# Tuning a minibinder against ribosomal protein bL9

The target is large ribosomal subunit protein bL9: MKVILLEDVNGLGKAEDVVDVAPGYANNFLLRKGLAVKLTPQNLNTVKTRRQAAEAKAARELAEAREIKEKISDQRFTLRIKMGAQGRLYGSVTNMDIAAVLEEAGYKVDRRGITVEEQIKEAGEYKVDIRLHPEVNAQFILDVVSKED

The starting minibinder: SNEFDELIDKMEDLLRGNPSLSPSIQQLFDRLRAAKDPESREEVLVELQNEFQQLTDDEDEEFIEKAGELIQALYAVVDAEEEAEQ

The two are predicted to dock like this:
């Protein structure tokens, strides 16, 4: 019996593979647990449509990340934060603070992708690395300045 | 011994080399050997596959491939026995 796998099955194949299996294996495990569908023109079209939608989404996400990279790479963004004497912070700059600066500039980013080599505890210029996508990384300059109001 | 029992022996030998599986696997083999009708055999095979499907990517790929081949062979034997009874 030929089936289309909907997800990876140990010892058999990966999602979207067409595999030929014993009828008992298909009927009592794969089909019953929703791990596969029978190979029919209708099911093949449904699986292809889902794949095409996923590929389009992945391509759009990659393209958007590359556009953000081009716009922010080596650019300067200003973080205004309250400071004490000699330009030292009362705390430290967080990834949330940095993400908020980028969002105000029009770039929605995931703060979990932000990396700074050293904890930011004083005013100055810092190089910030950000992973915008598994395949896309960028670096920009964060200028930390005093908020005097 | 028949082809089904020989495949069970091979599967049991293969799994003894991999301690990652559930402690209750021996009970599944005992039940599989005791099952004499196709429906009972398929029920136990489904339980065995549930354990096998939970294995993670940190397992030996060759082990997973060999176990998958044996599981499919077990189903093929049950299908053939079911067809012969009709």
């Amino acid at each position: 019996m030929k089936v289309i796998l909907l997800e990876d099955v140990n010892g058999l194949g990966k999602a979207e593979d067409v595999v030929d299996v014993a009828p008992g294996y298909a009927n009592n495990f794969l089909l019953r647990k929703g791990l596969a569908v029978k190979l029919t023109p209708q099911n093949l079209n449904t699986v292809k449509t889902r794949r095409q939608a996923a590929e389009a989404k992945a391509a759009r996400e990659l393209a958007e990340a590359r556009e953000i990279k081009e716009k922010i790479s080596d650019q300067r963004f200003t973080l205004r934060i309250k400071m004490g004497a000699q330009g030292r912070l009362y705390g430290s700059v967080t990834n949330m603070d940095i993400a908020a600066v980028l969002e105000e500039a029009g770039y929605k980013v995931d703060r979990r992708g932000i990396t700074v080599e050293e904890q930011i505890k004083e005013a100055g210029e810092y190089k910030v690395d950000i992973r915008l996508h598994p395949e896309v990384n960028a670096q920009f300059i964060l200028d930390v300045v005093s908020k005097e109001d | 011994s028949n082809e089904f029992d020989e495949l069970i022996d091979k599967m049991e030998d293969l799994l003894r080399g991999n301690p990652s599986l559930s402690p209750s696997i021996q009970q599944l083999f005992d039940r599989l050997r005791a099952a004499k009708d196709p429906e009972s055999r398929e029920e136990v095979l489904v339980e065995l596959q549930n354990e096998f499907q939970q294995l993670t990517d940190d397992e030996d790929e060759e082990f997973i491939e060999k176990a998958g081949e044996l599981i499919q062979a077990l189903y093929a034997v049950v299908d053939a026995e079911e067809e012969a009874e009709q």

All structures and binding effects here come from computation, not measurement.

## 1. N50D/Y75I

The binder's Asn50 (helix 3) hydrogen-bonds to target Lys33, and its Tyr75 (helix 4) rests against target Gly24 and Tyr25. Would you expect N50D/Y75I to loosen the binder's hold?

Result: Yes, the predicted hold loosens sharply. The mutant cannot be placed reliably, so the starting design remains the parent.

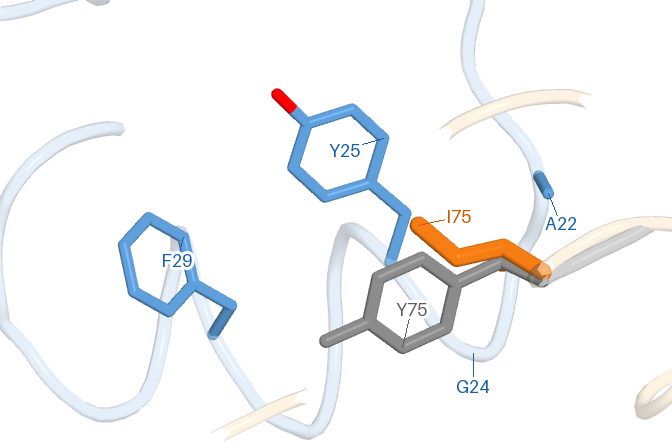
Y75I overlaid on the parent's pose, with the old side chain gray, the new one orange, and target Gly24, Tyr25 and Phe29 blue. Only one of the repeated predictions is pictured each time, with dashes for its possible hydrogen bonds; the description keeps to bonds found in a majority of the models.

## 2. Q72V/D79I

On binder helix 4, Gln72 touches target Val21 and Tyr25, while Asp79 hydrogen-bonds to the target's Gly24 backbone. Does Q72V/D79I favor or disfavor binding?

Result: It strongly disfavors predicted binding, leaving no dependable pose. Isoleucine's side chain cannot supply that hydrogen bond, which may contribute.

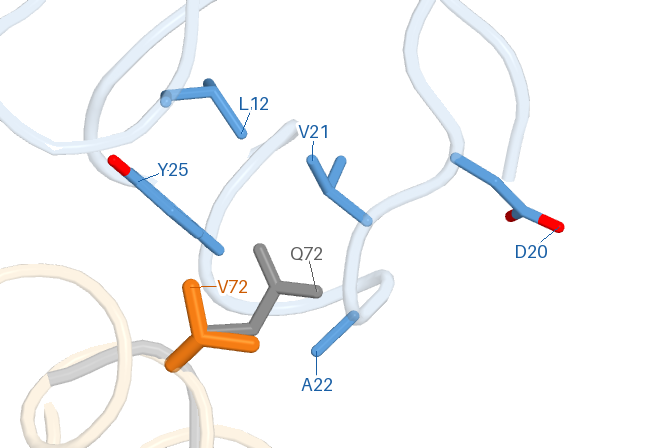
Q72V overlaid on the parent's pose, near target Val21 and Tyr25.

## 3. Q49K/Q72P/Y75F/A76I

Binder Gln49 (helix 3) hydrogen-bonds to target Tyr25, which binder Gln72 and Tyr75 also touch; Ala76 grazes target Ala22. Good or bad for binding: Q49K/Q72P/Y75F/A76I?

Result: Very bad, by prediction. No clear complex emerges. Proline may disrupt helix 4, though its effect is not isolated.

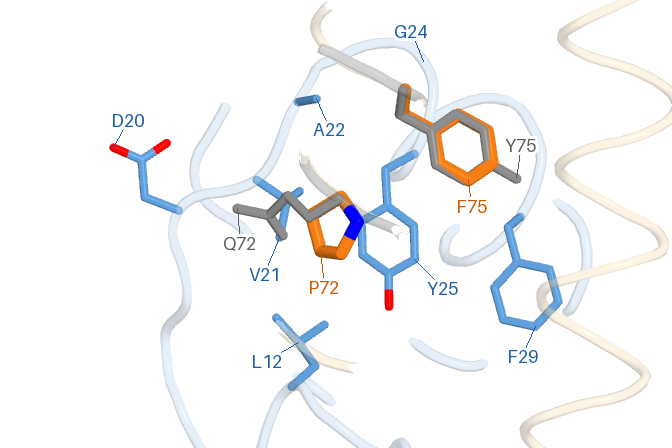
Q72P/Y75F overlaid on the parent's pose, near target Val21, Gly24 and Tyr25.

## 4. G17R/N50E/I64V/Y75F

Binder Gly17 (helix 1) has no lasting target contact. Asn50 meets target Lys33, Ile64 (helix 4) target Asn10, and Tyr75 target Gly24 and Tyr25. Does G17R/N50E/I64V/Y75F weaken or strengthen the grip?

Result: It weakens the modelled grip. With the pose uncertain, contacts cannot explain why.

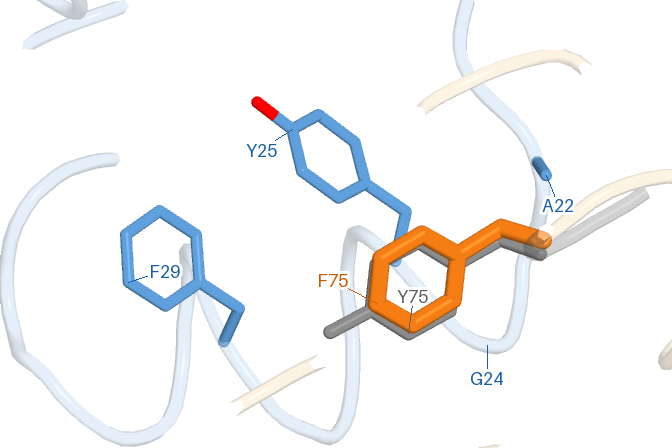
Y75F beside target Gly24, Tyr25 and Phe29.

## 5. N50F/Q72I

Binder Asn50 bonds to target Lys33, and Gln72 lies against target Val21 and Tyr25. Would you expect N50F/Q72I to loosen the hold?

Result: Yes, the computed hold is far looser, with no trustworthy pose. One or both positions may prefer a polar side chain.

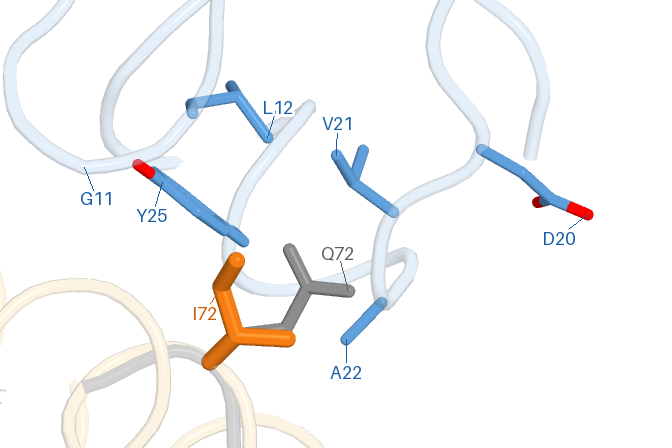
Q72I overlaid on the parent's pose, near target Val21 and Tyr25.

## 6. Q49L/N50D/F52L/E65Q

Along binder helix 3, Gln49 contacts target Tyr25 and Phe29, Asn50 target Lys33, and Phe52 target Asn10. Glu65 (helix 4) skims target Gly11. Does Q49L/N50D/F52L/E65Q favor or disfavor binding?

Result: It favors predicted binding and becomes the parent. Asp50 forms a salt bridge with target Lys33, while Leu49 gives up a hydrogen bond but still touches both aromatic rings. Leu52 and Gln65 keep the old contacts. The charge pair plausibly helps, although mutant 1 carried it alongside Y75I and fared badly.

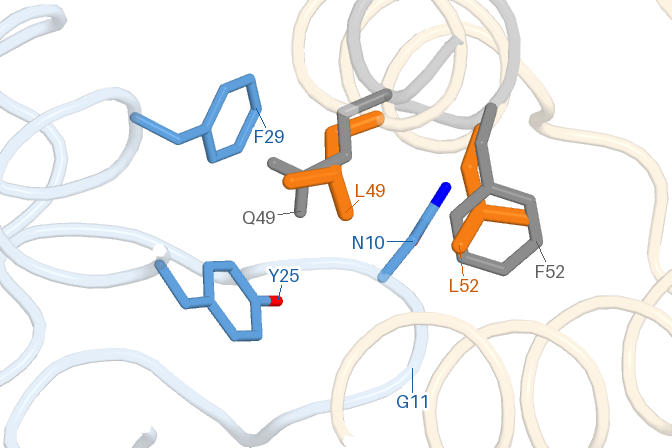
Q49L/F52L beside target Asn10, Tyr25 and Phe29.

## 7. D50S/L52A/Q72F/D79L

Binder Asp50 pairs with target Lys33, and Leu52 contacts target Asn10. Gln72 and Asp79 hydrogen-bond to the target backbone at Ala22 and Gly24, respectively. Good or bad for binding: D50S/L52A/Q72F/D79L?

Result: Very bad, as modelled. No reliable pose remains, perhaps because the new side chains cannot reproduce the salt bridge or those hydrogen bonds.

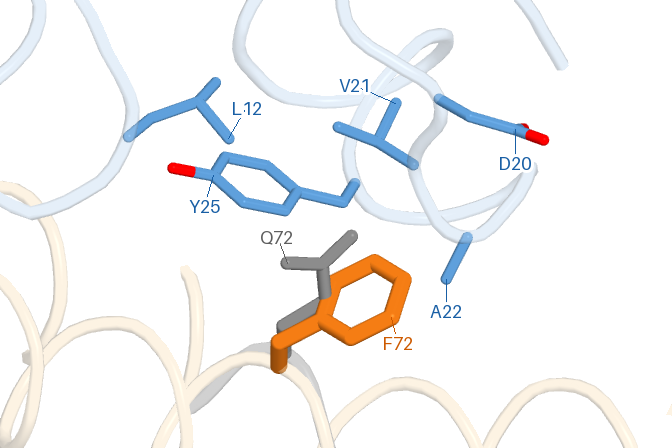
Q72F overlaid on the parent's pose, near target Val21, Ala22 and Tyr25.

## 8. E42L/L49E

Binder Glu42 (helix 3) hydrogen-bonds to target Asn28, and Leu49 leans on target Tyr25 and Phe29. Does E42L/L49E weaken or strengthen the grip?

Result: Neither; the predicted grip is essentially unchanged, and the parent stays. Leu42 touches target Asn28, while Glu49 keeps both ring contacts and hydrogen-bonds to target Tyr25. Elsewhere, Leu52 loses target Asn10 and Gln72 bonds to the target's Gly11 backbone. Gains and losses may cancel.

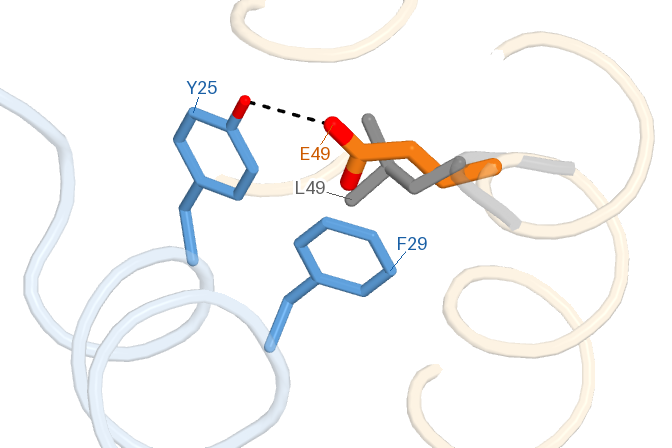
L49E beside target Tyr25 and Phe29.

## 9. E42Q/Q72N

Binder Glu42 bonds to target Asn28; Gln72 meets the target's Val21, Tyr25 and Ala22 backbone. Would you expect E42Q/Q72N to loosen the hold?

Result: No, the predicted hold tightens, making this the parent. Both new amides preserve the old contacts. Binder Gln53 settles against target Asn10 and Phe29 but loses its bond to the target's Asp8 backbone. A subtly better fit is possible, though neither mutation can be credited alone.

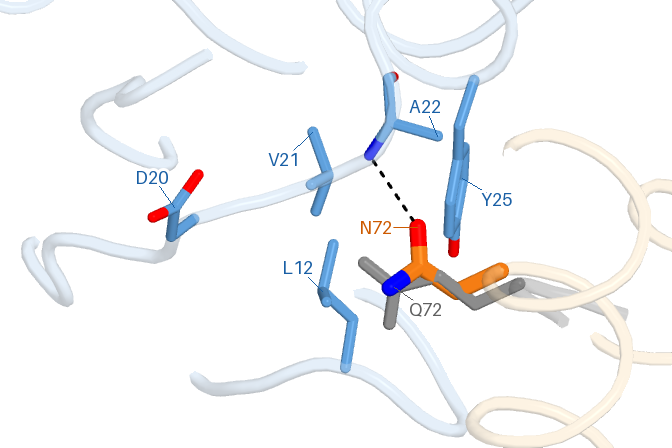
Q72N beside target Val21, Ala22 and Tyr25.

## 10. L49F/Q53W/I64N/E69I

Binder Gln53 (helix 3) hydrogen-bonds to the target's Asn10 backbone. Leu49 touches target Tyr25 and Phe29, Ile64 meets target Asn10, and Glu69 (helix 4) brushes target Gly11. Does L49F/Q53W/I64N/E69I favor or disfavor binding?

Result: It heavily disfavors computed binding, and placement becomes uncertain. The larger rings may crowd the interface.

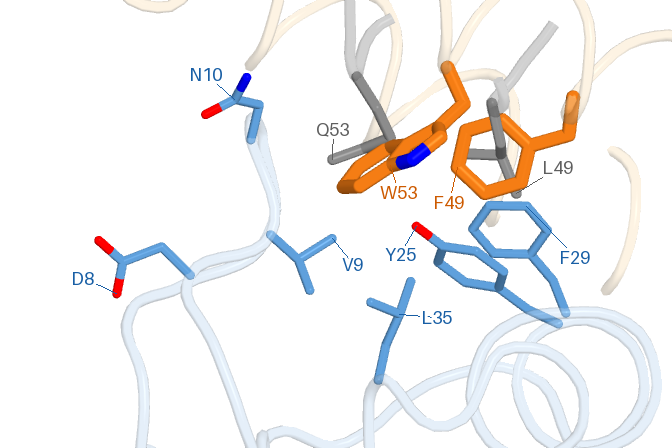
L49F/Q53W beside target Val9, Asn10, Tyr25 and Phe29.

## 11. V46I/Q53P/L55N/Y75F

Binder Val46 (helix 3) touches target Asn28. Gln53 and the backbone of loop residue Leu55 bond to target Asn10, while Tyr75 covers target Gly24 and Tyr25. Good or bad for binding: V46I/Q53P/L55N/Y75F?

Result: Bad, by prediction. Ile46 and Phe75 retain their contacts, but Pro53 and Asn55 hardly reach target Asn10, and binder Leu52 lets go of it. Proline may distort the end of helix 3.

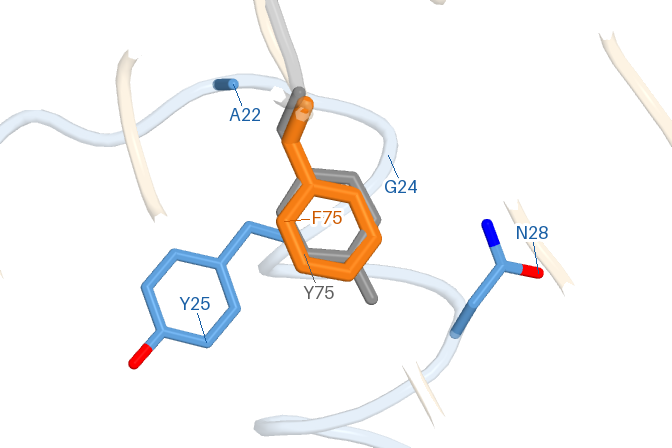
Y75F beside target Gly24, Tyr25 and Asn28.

## 12. Q42S/L49M/G68L/D79Y

Binder Gln42 and Asp79 bond to target Asn28 and Gly24, respectively. Leu49 meets target Tyr25 and Phe29, and Gly68 (helix 4) grazes target Gly11. Does Q42S/L49M/G68L/D79Y weaken or strengthen the grip?

Result: It greatly weakens the expected grip. Added bulk at 68 or 79 could interfere, but there is no firm pose to confirm that.

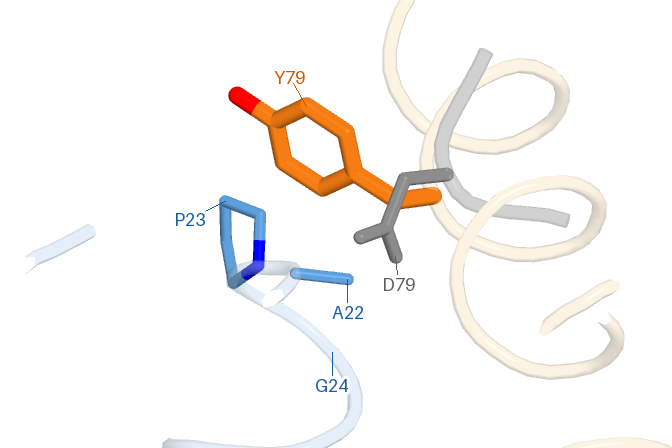
D79Y beside target Ala22, Pro23 and Gly24.

## 13. Q42M/Q53I/L55S/E69Y

Binder Gln42 bonds to target Asn28, Gln53 and Leu55 bond to target Asn10, and Glu69 skims target Gly11. Would you expect Q42M/Q53I/L55S/E69Y to loosen the hold?

Result: Yes, the modelled hold loosens drastically, and the pose is unresolved. Losing Gln53's hydrogen-bonding amide is one possible cause.

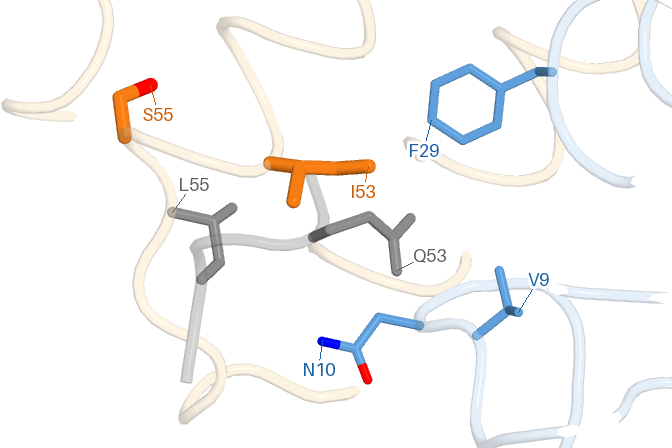
Q53I/L55S beside target Val9, Asn10 and Phe29.

## 14. L49I/L55F/Y75H

Binder Leu49 and Tyr75 both touch target Tyr25, while Leu55's backbone bonds to target Asn10. Does L49I/L55F/Y75H favor or disfavor binding?

Result: It strongly disfavors predicted binding. Yet the replacements keep their contacts, and His75 even adds a hydrogen bond to the target's Tyr25 backbone. Binder Gln53 slips off target Phe29, but that hardly explains so large a drop.

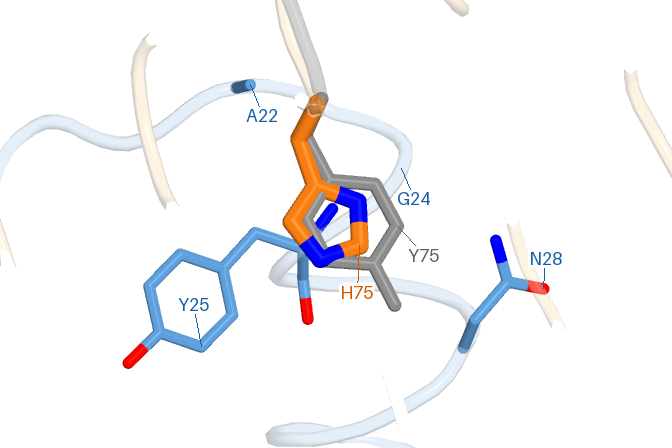
Y75H beside target Gly24, Tyr25 and Asn28.

## 15. L49I/N72Y/Y75F/D79K

Binder Leu49, Asn72 and Tyr75 surround target Tyr25; Asn72 and Asp79 hydrogen-bond to the target backbone. Good or bad for binding: L49I/N72Y/Y75F/D79K?

Result: Very bad, as computed, with no convincing pose. A bulky ring at 72 and reversed charge at 79 could break those bonds.

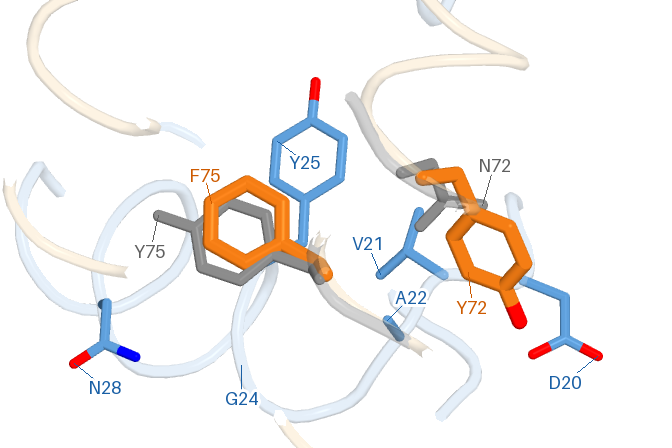
N72Y/Y75F overlaid on the parent's pose, near target Val21, Gly24 and Tyr25.

## 16. I64V/Y75F/E82L

On binder helix 4, Ile64 touches target Asn10, Tyr75 covers target Gly24 and Tyr25, and Glu82 has no persistent target partner. Does I64V/Y75F/E82L weaken or strengthen the grip?

Result: It strengthens the predicted grip, and the mutations are kept. Val64 and Phe75 preserve the packing, suggesting that the tyrosine hydroxyl is dispensable. Leu82 finds no steady contact, and binder Gln42 loses its bond to target Asn28, so the contacts leave the gain unexplained.

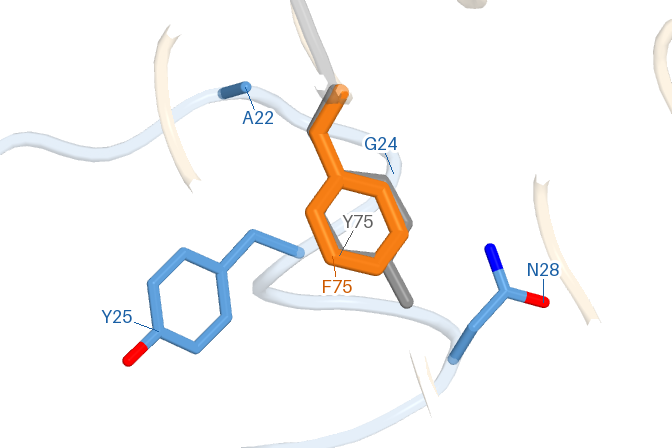
Y75F beside target Ala22, Gly24 and Tyr25.

## What this target wants

The best design is mutant 16, predicted to bind far better than the start. It carries E42Q/Q49L/N50D/F52L/I64V/E65Q/Q72N/Y75F/E82L.

Its sequence: SNEFDELIDKMEDLLRGNPSLSPSIQQLFDRLRAAKDPESRQEVLVELLDELQQLTDDEDEEFVQKAGELINALFAVVDAELEAEQ

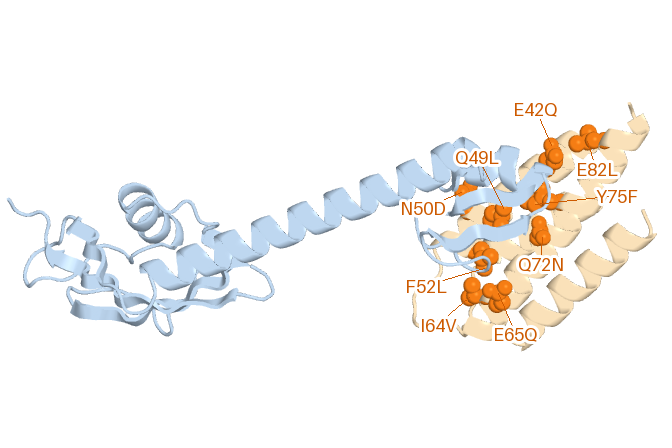
The final complex, with the target pale blue, the binder pale orange and side chains changed from the start as orange spheres.

Because mutations always came in groups, individual preferences are inferences. Around target Tyr25, the predictions favor nonpolar packing from binder Leu49 and Phe75, although glutamate at 49 is tolerated alongside E42L. They favor small polar side chains nearby: Asp50 to pair with target Lys33, and Asn72 and Asp79 to hydrogen-bond to the target backbone at Ala22 and Gly24. Binder Val46 adds compact packing against target Asn28.

Target Asn10 is held by the backbone of binder residues 52, 53 and 55, by Gln53's amide, and by packing from Leu52 and Val64, so the local shape of the chain probably matters.

The predictions argue against proline at 53 or 72, hydrophobic replacements at 53, 72 or 79, lysine at 79, and isoleucine or histidine at 75. All appear only in mutants expected to bind worse than their parent.